# An antibody Fv against a flavodoxin/nitric oxide synthase

The starting design is an antibody Fv that sits on the loops of a Bacillota flavodoxin/nitric oxide synthase, possibly one domain of it. Every structure and binding outcome here is a computational prediction, not a measurement.

Target: MKIGIIVHSKTGNTLQVAKKLKKNFIADGHLVNIEEIIAINDDEREPSKVRLTKVPIINEYDFLIFGAPVRGFALSPVMAFFMTQSSILHNKKVSCFVTQFFPFPWMGGKQAIEQMKSICVSKKLDLIETAIVNWSSIRRNKKINEAVEKLRRTV

Starting design: VH: EVQLQQSGAELVRPGSSVKISCKGSGYTYTDYLFNWVKQRPGQGLEWIGQIFTGEGSTNYNGKFKGKATLTADKSSSTAYMQLSSLTSEDSAVYFCASLVPKDGIFTFFWGQGTSVTVSS VL: DIVLTQSPASLTVSLGQRATISCRASESLEYDDLDYLHWYQQKPGQPPKLLIYRASNLESGIPARFSGSGSRTDFTLTINPVEADDVATYYCQQNTGKLPTFGGGTKLEIK

Predicted complex (target, then binder):
Amino acid sequence: MKIGIIVHSKTGNTLQVAKKLKKNFIADGHLVNIEEIIAINDDEREPSKVRLTKVPIINEYDFLIFGAPVRGFALSPVMAFFMTQSSILHNKKVSCFVTQFFPFPWMGGKQAIEQMKSICVSKKLDLIETAIVNWSSIRRNKKINEAVEKLRRTV
Amino acid sequence: EVQLQQSGAELVRPGSSVKISCKGSGYTYTDYLFNWVKQRPGQGLEWIGQIFTGEGSTNYNGKFKGKATLTADKSSSTAYMQLSSLTSEDSAVYFCASLVPKDGIFTFFWGQGTSVTVSS
Amino acid sequence: DIVLTQSPASLTVSLGQRATISCRASESLEYDDLDYLHWYQQKPGQPPKLLIYRASNLESGIPARFSGSGSRTDFTLTINPVEADDVATYYCQQNTGKLPTFGGGTKLEIK
């Protein structure tokens, strides 16, 4: 299966999770690419004002995984803009994950995932699974592994 | 280093209102989760409420609904608490406190406190 | 809301002895194998000072005579040996619940 892992990552945390997913999916026999979304105005808080450097072509993947950080206790505006503006084929199979700095889902991760779900519904995508990765330092590797396995099982 | 600087002491009359401030600095983020805590002389710590400066979301202890109003100025990283219809029961030290996830600790980092005295 | 019950409310010990302060939560403070229960020391006219975070971790700059133990609903702060500088009120506080809460405090005095 050809898998596209589409990420926005400011501090590298989300990208690190994506790299671990890629390694596991390759071991499962998939073709996997990571597409990093880069904004000119990365600190922009309003999604409609986000300016991307380039929009990757993503419809050639059989399965898409969107990954983004929690920003301001909500989904990264960069990822929200990309998912909303992209022309994604109806019924495309997708999964979503977010990385959050605070330890509890109610401190942004839950809201960010609900935003991604809402965008998936509005664009008529087939949302398969979601994950929230708690980047709290003491349990980080365990949390990354749990999220990777949760997302891996559904492909 | 995270620092919280609160506004100065207030001496106010019963029935009036007061607005006190808490300015955060030293974060690597632009958004803060500010909490307010009341302490009457010789009494314990009582949580009033919290505000997230990002989108202005608030949560209140039900005891303080209608008494305290939390606002924030995102651009200056400053949280405000207004206390209305002041009585002698409102005479206390009010602390602002930020929940800081530094190194997985996730505890309050405290301002120095603001004394409010309600006196006729 | 999660209720934290501290005992005793007041404690008097001799210099060099062990002081033990209990904090009991109305529901488990465990989230994801961690207990978000913290201990603070407060002296008059000062903000609370963090001593112990997440049940048993000593904050930087705090003397090793302070220690924390316990899990889930039952937690203990231990001061051993007690020194004159330890005269203060001690509070437990939790972040596991949606809203943070504090224990009622324990006043430590030296006889």

Numbering is sequential along each chain, and "heavy" and "light" mark the antibody's residues. Heavy Phe106 and light Tyr31 and Tyr36 rest on the target's hydrophobic loop, Phe101 to Met107. On one side, heavy Phe52 covers target Gly72 and Phe73. On the other, light Asp32 pairs with target Lys143.

## The hydrophobic loop and its edges

Problem 1. If heavy Lys102Ile, heavy Asp103Ser and light Thr96Val were adopted, would they be worth keeping?

Solution. Yes, predicted binding improves, and all three carry forward. Light Thr96 only grazed target Phe104 and Trp106. Valine packs against the first and makes a backbone hydrogen bond to the second, so a nonpolar group may suit this spot. Heavy position 102 stays out of steady contact, and heavy Ser103 just reaches target Ile138.

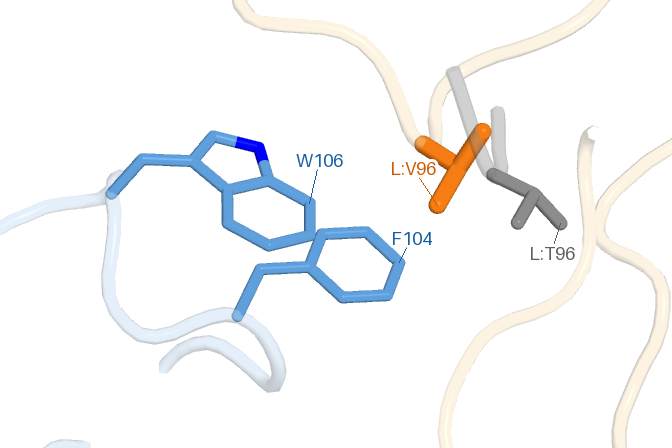
Light Thr96Val beside target Phe104 and Trp106, with the old side chain gray, the new one orange and target residues blue. Only one of the repeated predictions is pictured each time, with dashes for its possible hydrogen bonds; the text goes by what most predictions agree on, which may be fewer bonds.

Problem 2. Suppose heavy Tyr29Arg and light Lys98Arg enter the best design so far. What happens to binding?

Solution. It is predicted to weaken, so both are dropped. Heavy Tyr29 had no steady contact by this stage, and light Lys98 only brushed target Trp106. The variant cannot be placed confidently, leaving the cause unclear.

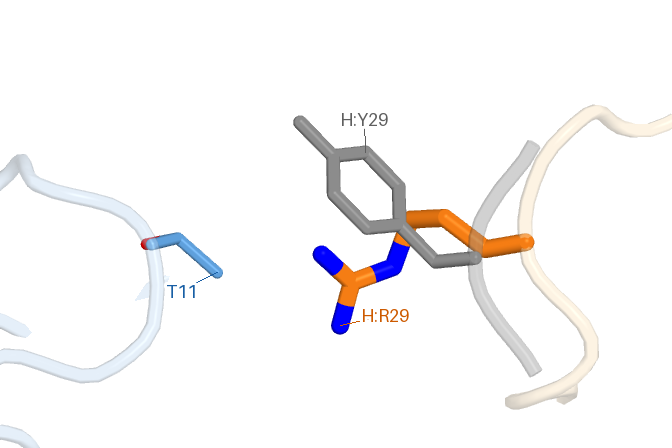
Heavy Tyr29Arg, drawn with target Thr11.

Problem 3. In brief, what is the predicted effect of heavy Thr53Ala, light Asp33Glu and light Arg54Trp?

Solution. Improvement, and the changes stay. Light Arg54 hardly met target Ile138, whereas tryptophan lies against it, plausibly because a broad ring covers a nonpolar side chain better. Light position 33 still only skims target Arg139, and heavy position 53 gives up a faint contact with target Arg45.

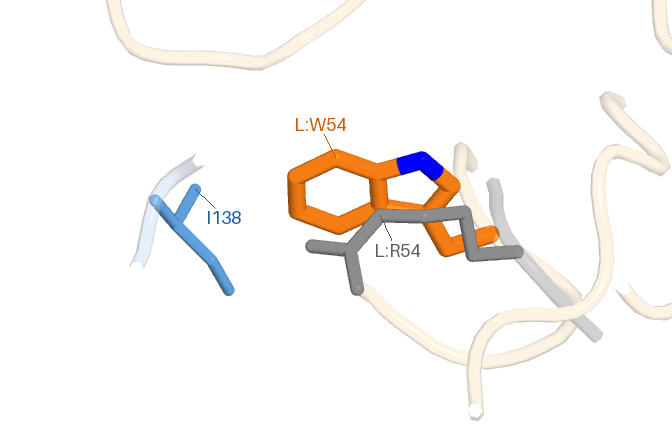
Light Arg54Trp beside target Ile138.

## Heavy CDR3 and the surrounding contacts

Problem 4. Do heavy Pro101Ser and heavy Phe106Trp strengthen binding?

Solution. No, predicted binding gets much weaker, and neither is kept. Heavy Pro101 packed on target Phe101, Phe102 and Ser136, while serine holds no steady contact. Heavy Trp106 gains target Phe101 and a hydrogen bond to Ser136, but leaves Phe104 and Met107. Lost hydrophobic cover at either position could be responsible.

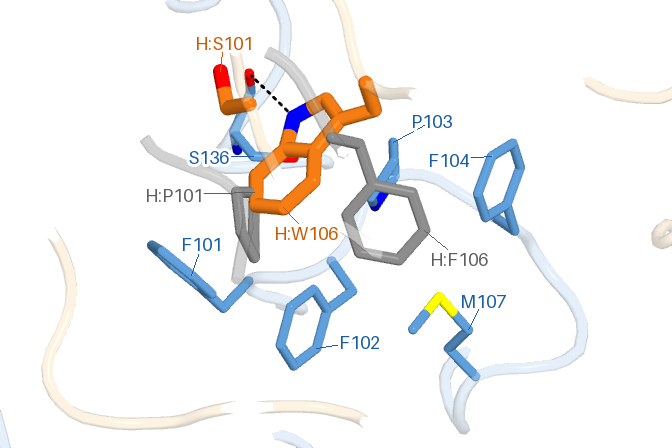
Heavy Phe106Trp and Pro101Ser with target Phe101 to Phe104, Met107 and Ser136.

Problem 5. Would heavy Leu33Gly, heavy Pro101Tyr and light Asp32Phe be worth adopting?

Solution. No, predicted binding declines sharply. Glycine removes the side chain that lay on target Phe73 and Phe102, tyrosine adds bulk where proline fitted, and phenylalanine cannot replace the salt bridges to target Arg139 and Lys143. Any of these might matter, but the variant has no reliable pose to consult.

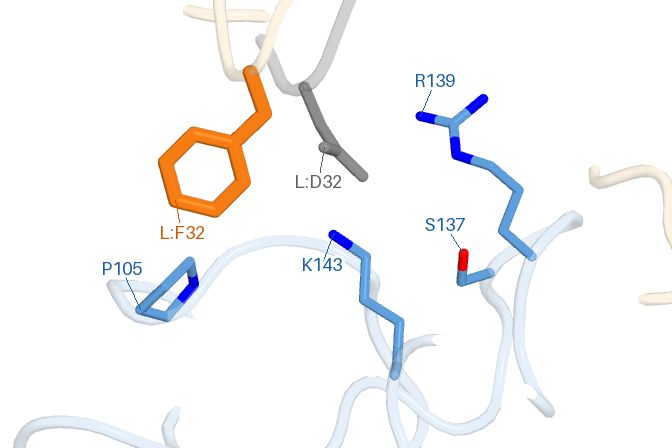
Light Asp32Phe, laid onto the earlier design's pose, with target Pro105, Ser137, Arg139 and Lys143.

Problem 6. Suppose heavy Pro101Asn, light Leu34Glu and light Leu99Pro are introduced. How does binding respond?

Solution. It is predicted to improve, and this becomes the best design so far. Light Leu34 barely reached target Ile138, while glutamate forms a salt bridge with Arg139, a likely benefit. Heavy Asn101 retains only target Phe101, so proline's wider contacts appear dispensable. Light position 99 has no steady contact before or after. The pose shifts, bringing heavy Trp47 onto target Trp106 and heavy Gln50 onto Phe73.

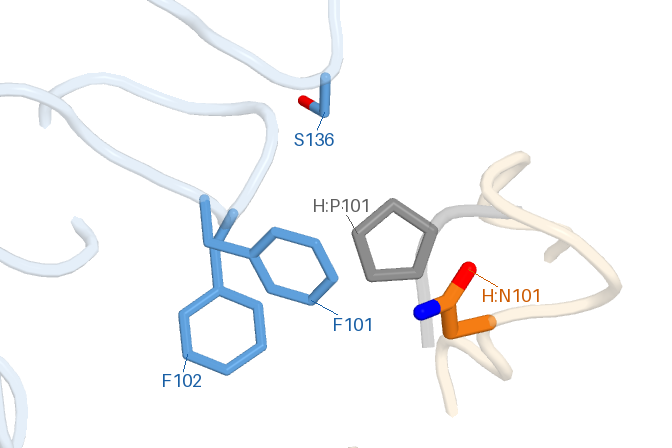
Heavy Pro101Asn with target Phe101, Phe102 and Ser136.

Problem 7. In brief, what is the predicted effect of heavy Phe52Pro, heavy Leu99Phe and light Glu34Tyr?

Solution. A steep decline, so the changes are discarded. Heavy position 52 trades target Phe102 for Phe73. Heavy Leu99 sat on target Pro103 and Met107, and phenylalanine spreads over Phe102 to Phe104 but leaves the methionine. Light Tyr34 surrenders the salt bridge and leans on target Lys143. With the pose moving too, the blame cannot be divided.

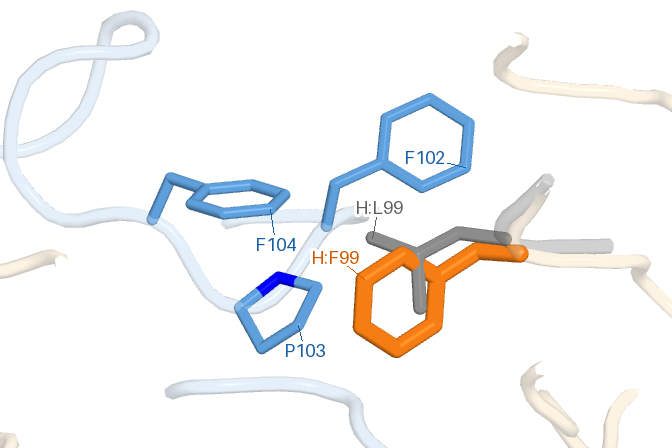
Heavy Leu99Phe with target Phe102, Pro103 and Phe104, the old binder laid onto the new pose.

## Around target Phe73 and Trp106

Problem 8. Do heavy Ser57Asn, heavy Leu99His and light Pro100Ile strengthen binding?

Solution. No, predicted binding gets far weaker, and none is kept. Heavy position 57 still touches target Gly72 and Phe73, and light position 100 adds Phe104 to its Trp106 contact. Heavy His99, like phenylalanine before it, loses target Met107, hinting that a ring fits worse than leucine. The shifted pose gives light Glu33 new salt bridges, which evidently do not compensate.

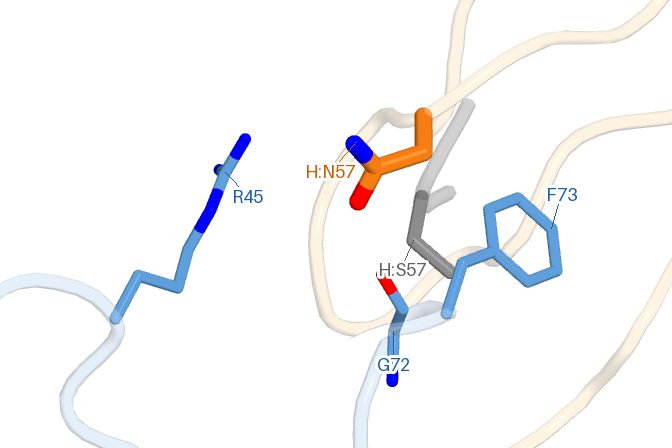
Heavy Ser57Asn with target Arg45, Gly72 and Phe73.

Problem 9. If heavy Gln50Trp, heavy Ser57Ala and light Gly97Lys were adopted, would they be worth keeping?

Solution. No, predicted binding falls greatly. Heavy Trp50 keeps glutamine's partners, target Phe73 and Trp106, and adds Met107. However, heavy Leu99 loses that methionine and heavy Asn59 loses Phe73, which suggests crowding. Heavy Ala57 keeps serine's contacts, and light position 97 remains marginal.

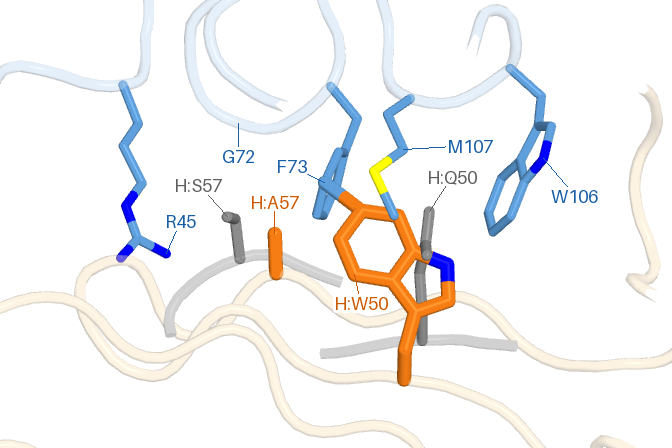
Heavy Gln50Trp and Ser57Ala with target Arg45, Gly72, Phe73, Trp106 and Met107.

Problem 10. Suppose heavy Glu55Asn and light Asn95Ala are introduced. What happens to binding?

Solution. It is predicted to improve, and both carry forward. Heavy position 55 loses a salt bridge to target Arg71 and a hydrogen bond to Gly72, but keeps its backbone bond to Arg45 and now packs there. Light Ala95 drops one hydrogen bond to target Trp106, retaining the backbone bond and the Phe104 contact. Meanwhile, light Tyr31 settles on target Pro103 and Phe104 and bonds to the proline's backbone. That fit may outweigh the lost polar contacts.

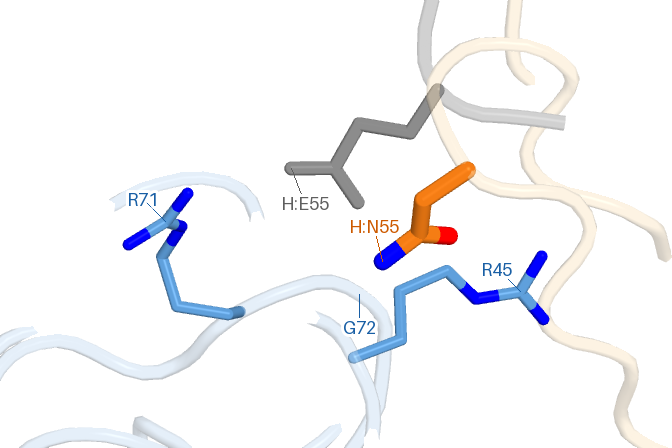
Heavy Glu55Asn with target Arg45, Arg71 and Gly72.

## Target Pro103 and the basic patch

Problem 11. In brief, what is the predicted effect of heavy Leu99Asp, heavy Phe106Leu and light Gly97Ser?

Solution. Decline, so none is retained. Heavy Asp99 loses target Met107 and puts a charge against Pro103, probably a poor match. Heavy Leu106 keeps target Pro103 but loses Ser136, and light position 97 still only brushes Trp106. Light Tyr31 also lets go of target Pro103 and Phe104.

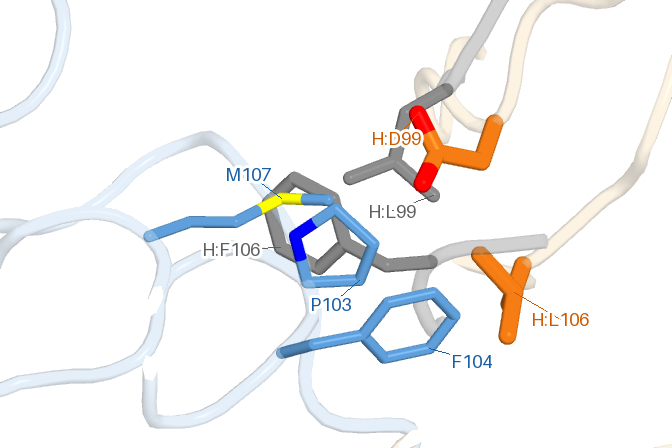
Heavy Phe106Leu and Leu99Asp with target Pro103, Phe104 and Met107, the old binder laid onto the new pose.

Problem 12. Do heavy Gly104Pro, heavy Phe106Trp and light Asp32His strengthen binding?

Solution. No, predicted binding weakens, and they are dropped. Light Asp32 bonded to target Ser137, Arg139 and Lys143. Histidine lacks its negative charge and, in a shifted pose, lies by target Thr130 to Ile132 and Lys150. Heavy position 104 stays peripheral. Heavy Trp106 adds target Phe101 and Phe102, but light Tyr31 leaves Pro103 and Phe104, so the gains seem to cost better contacts.

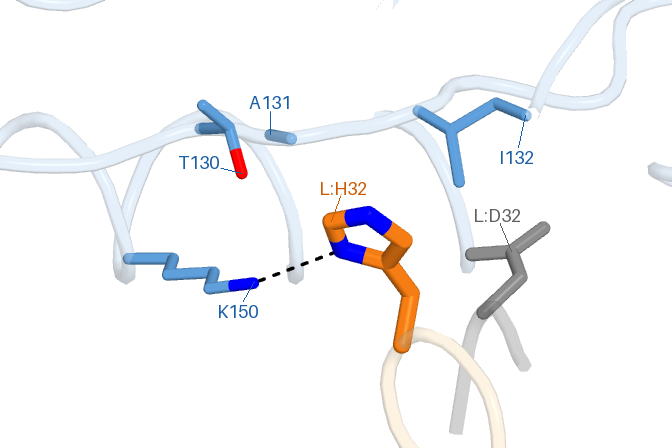
Light Asp32His with target Thr130, Ala131, Ile132 and Lys150, the old binder laid onto the new pose.

Problem 13. Would heavy Ser103Tyr, light Glu34Tyr and light Gly97Ser be worth adopting?

Solution. No, predicted binding declines. Light Tyr34 exchanges the salt bridge with target Arg139 for packing on Ile138 and Arg139, and light Tyr31 stops packing on Pro103. The other two positions barely meet the target either way. Both trials with light Tyr34 lose ground, suggesting that charge matters more than area here.

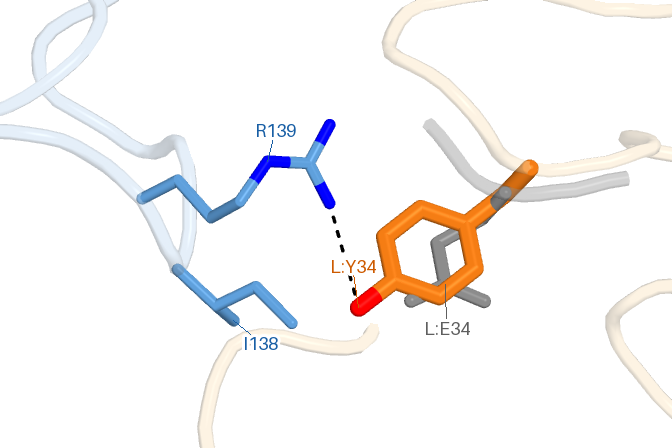
Light Glu34Tyr with target Ile138 and Arg139.

Problem 14. Suppose heavy Thr30Tyr, heavy Phe106Tyr and light Gly97Leu are introduced. How does binding respond?

Solution. It is predicted to weaken greatly, so they are set aside. Heavy position 30 has no steady contact, heavy Tyr106 keeps target Pro103 and Ser136, and light Leu97 only grazes Trp106, much as before. Light Tyr31 again loses target Pro103 and Phe104, although the contacts hardly explain so large a drop.

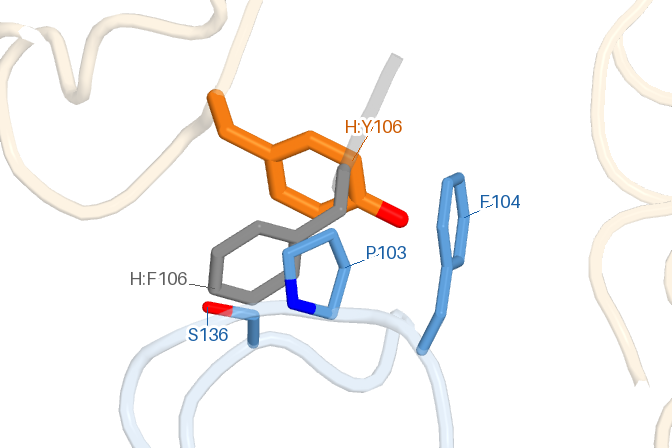
Heavy Phe106Tyr with target Pro103, Phe104 and Ser136, the old binder laid onto the new pose.

## What this target wants

The best design combines the changes of trials 1, 3, 6 and 10. It has a confidently modelled interface and is predicted to bind far better than the start.

Final design: VH: EVQLQQSGAELVRPGSSVKISCKGSGYTYTDYLFNWVKQRPGQGLEWIGQIFAGNGSTNYNGKFKGKATLTADKSSSTAYMQLSSLTSEDSAVYFCASLVNISGIFTFFWGQGTSVTVSS VL: DIVLTQSPASLTVSLGQRATISCRASESLEYDEEDYLHWYQQKPGQPPKLLIYWASNLESGIPARFSGSGSRTDFTLTINPVEADDVATYYCQQAVGKPPTFGGGTKLEIK

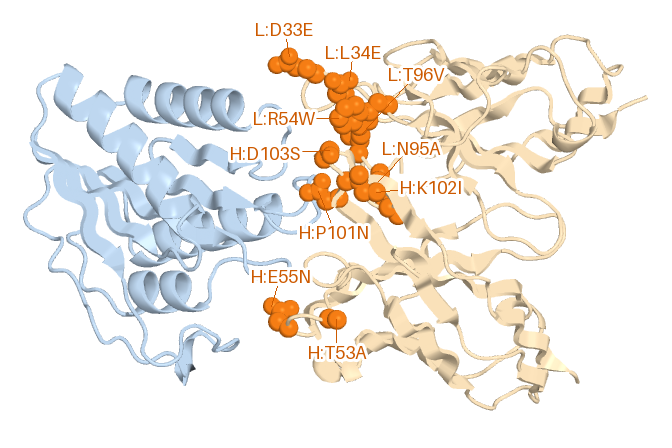
The whole final complex, target pale blue and binder pale orange, with side chains that differ from the start as orange spheres.

Because changes always came in groups, preferences at single positions are inferences. The predictions favor close, largely nonpolar cover of the target's hydrophobic loop. Heavy Leu99 and Phe106 meet target Pro103, light Tyr31 and Tyr36 meet Phe104, and heavy Trp47 and light Pro100 meet Trp106. Compact light Ala95 and Val96 supply backbone hydrogen bonds to that same tryptophan.

On one flank, they favor hydrophobic heavy Leu33 and Phe52 over target Phe73 and Phe102, with neutral heavy Asn55 at Arg45. On the other, they favor acids at light positions 32 to 34 facing target Arg139, Lys142 and Lys143, and light Trp54 on Ile138.

They disfavor rings in place of the acids at light positions 32 and 34, rings or an acid at heavy 99, and extra bulk at heavy 50. Every trial replacing heavy Phe106 or light Gly97 also fares worse. Added contacts appear to be a poor bargain when they pull light Tyr31 off the hydrophobic loop.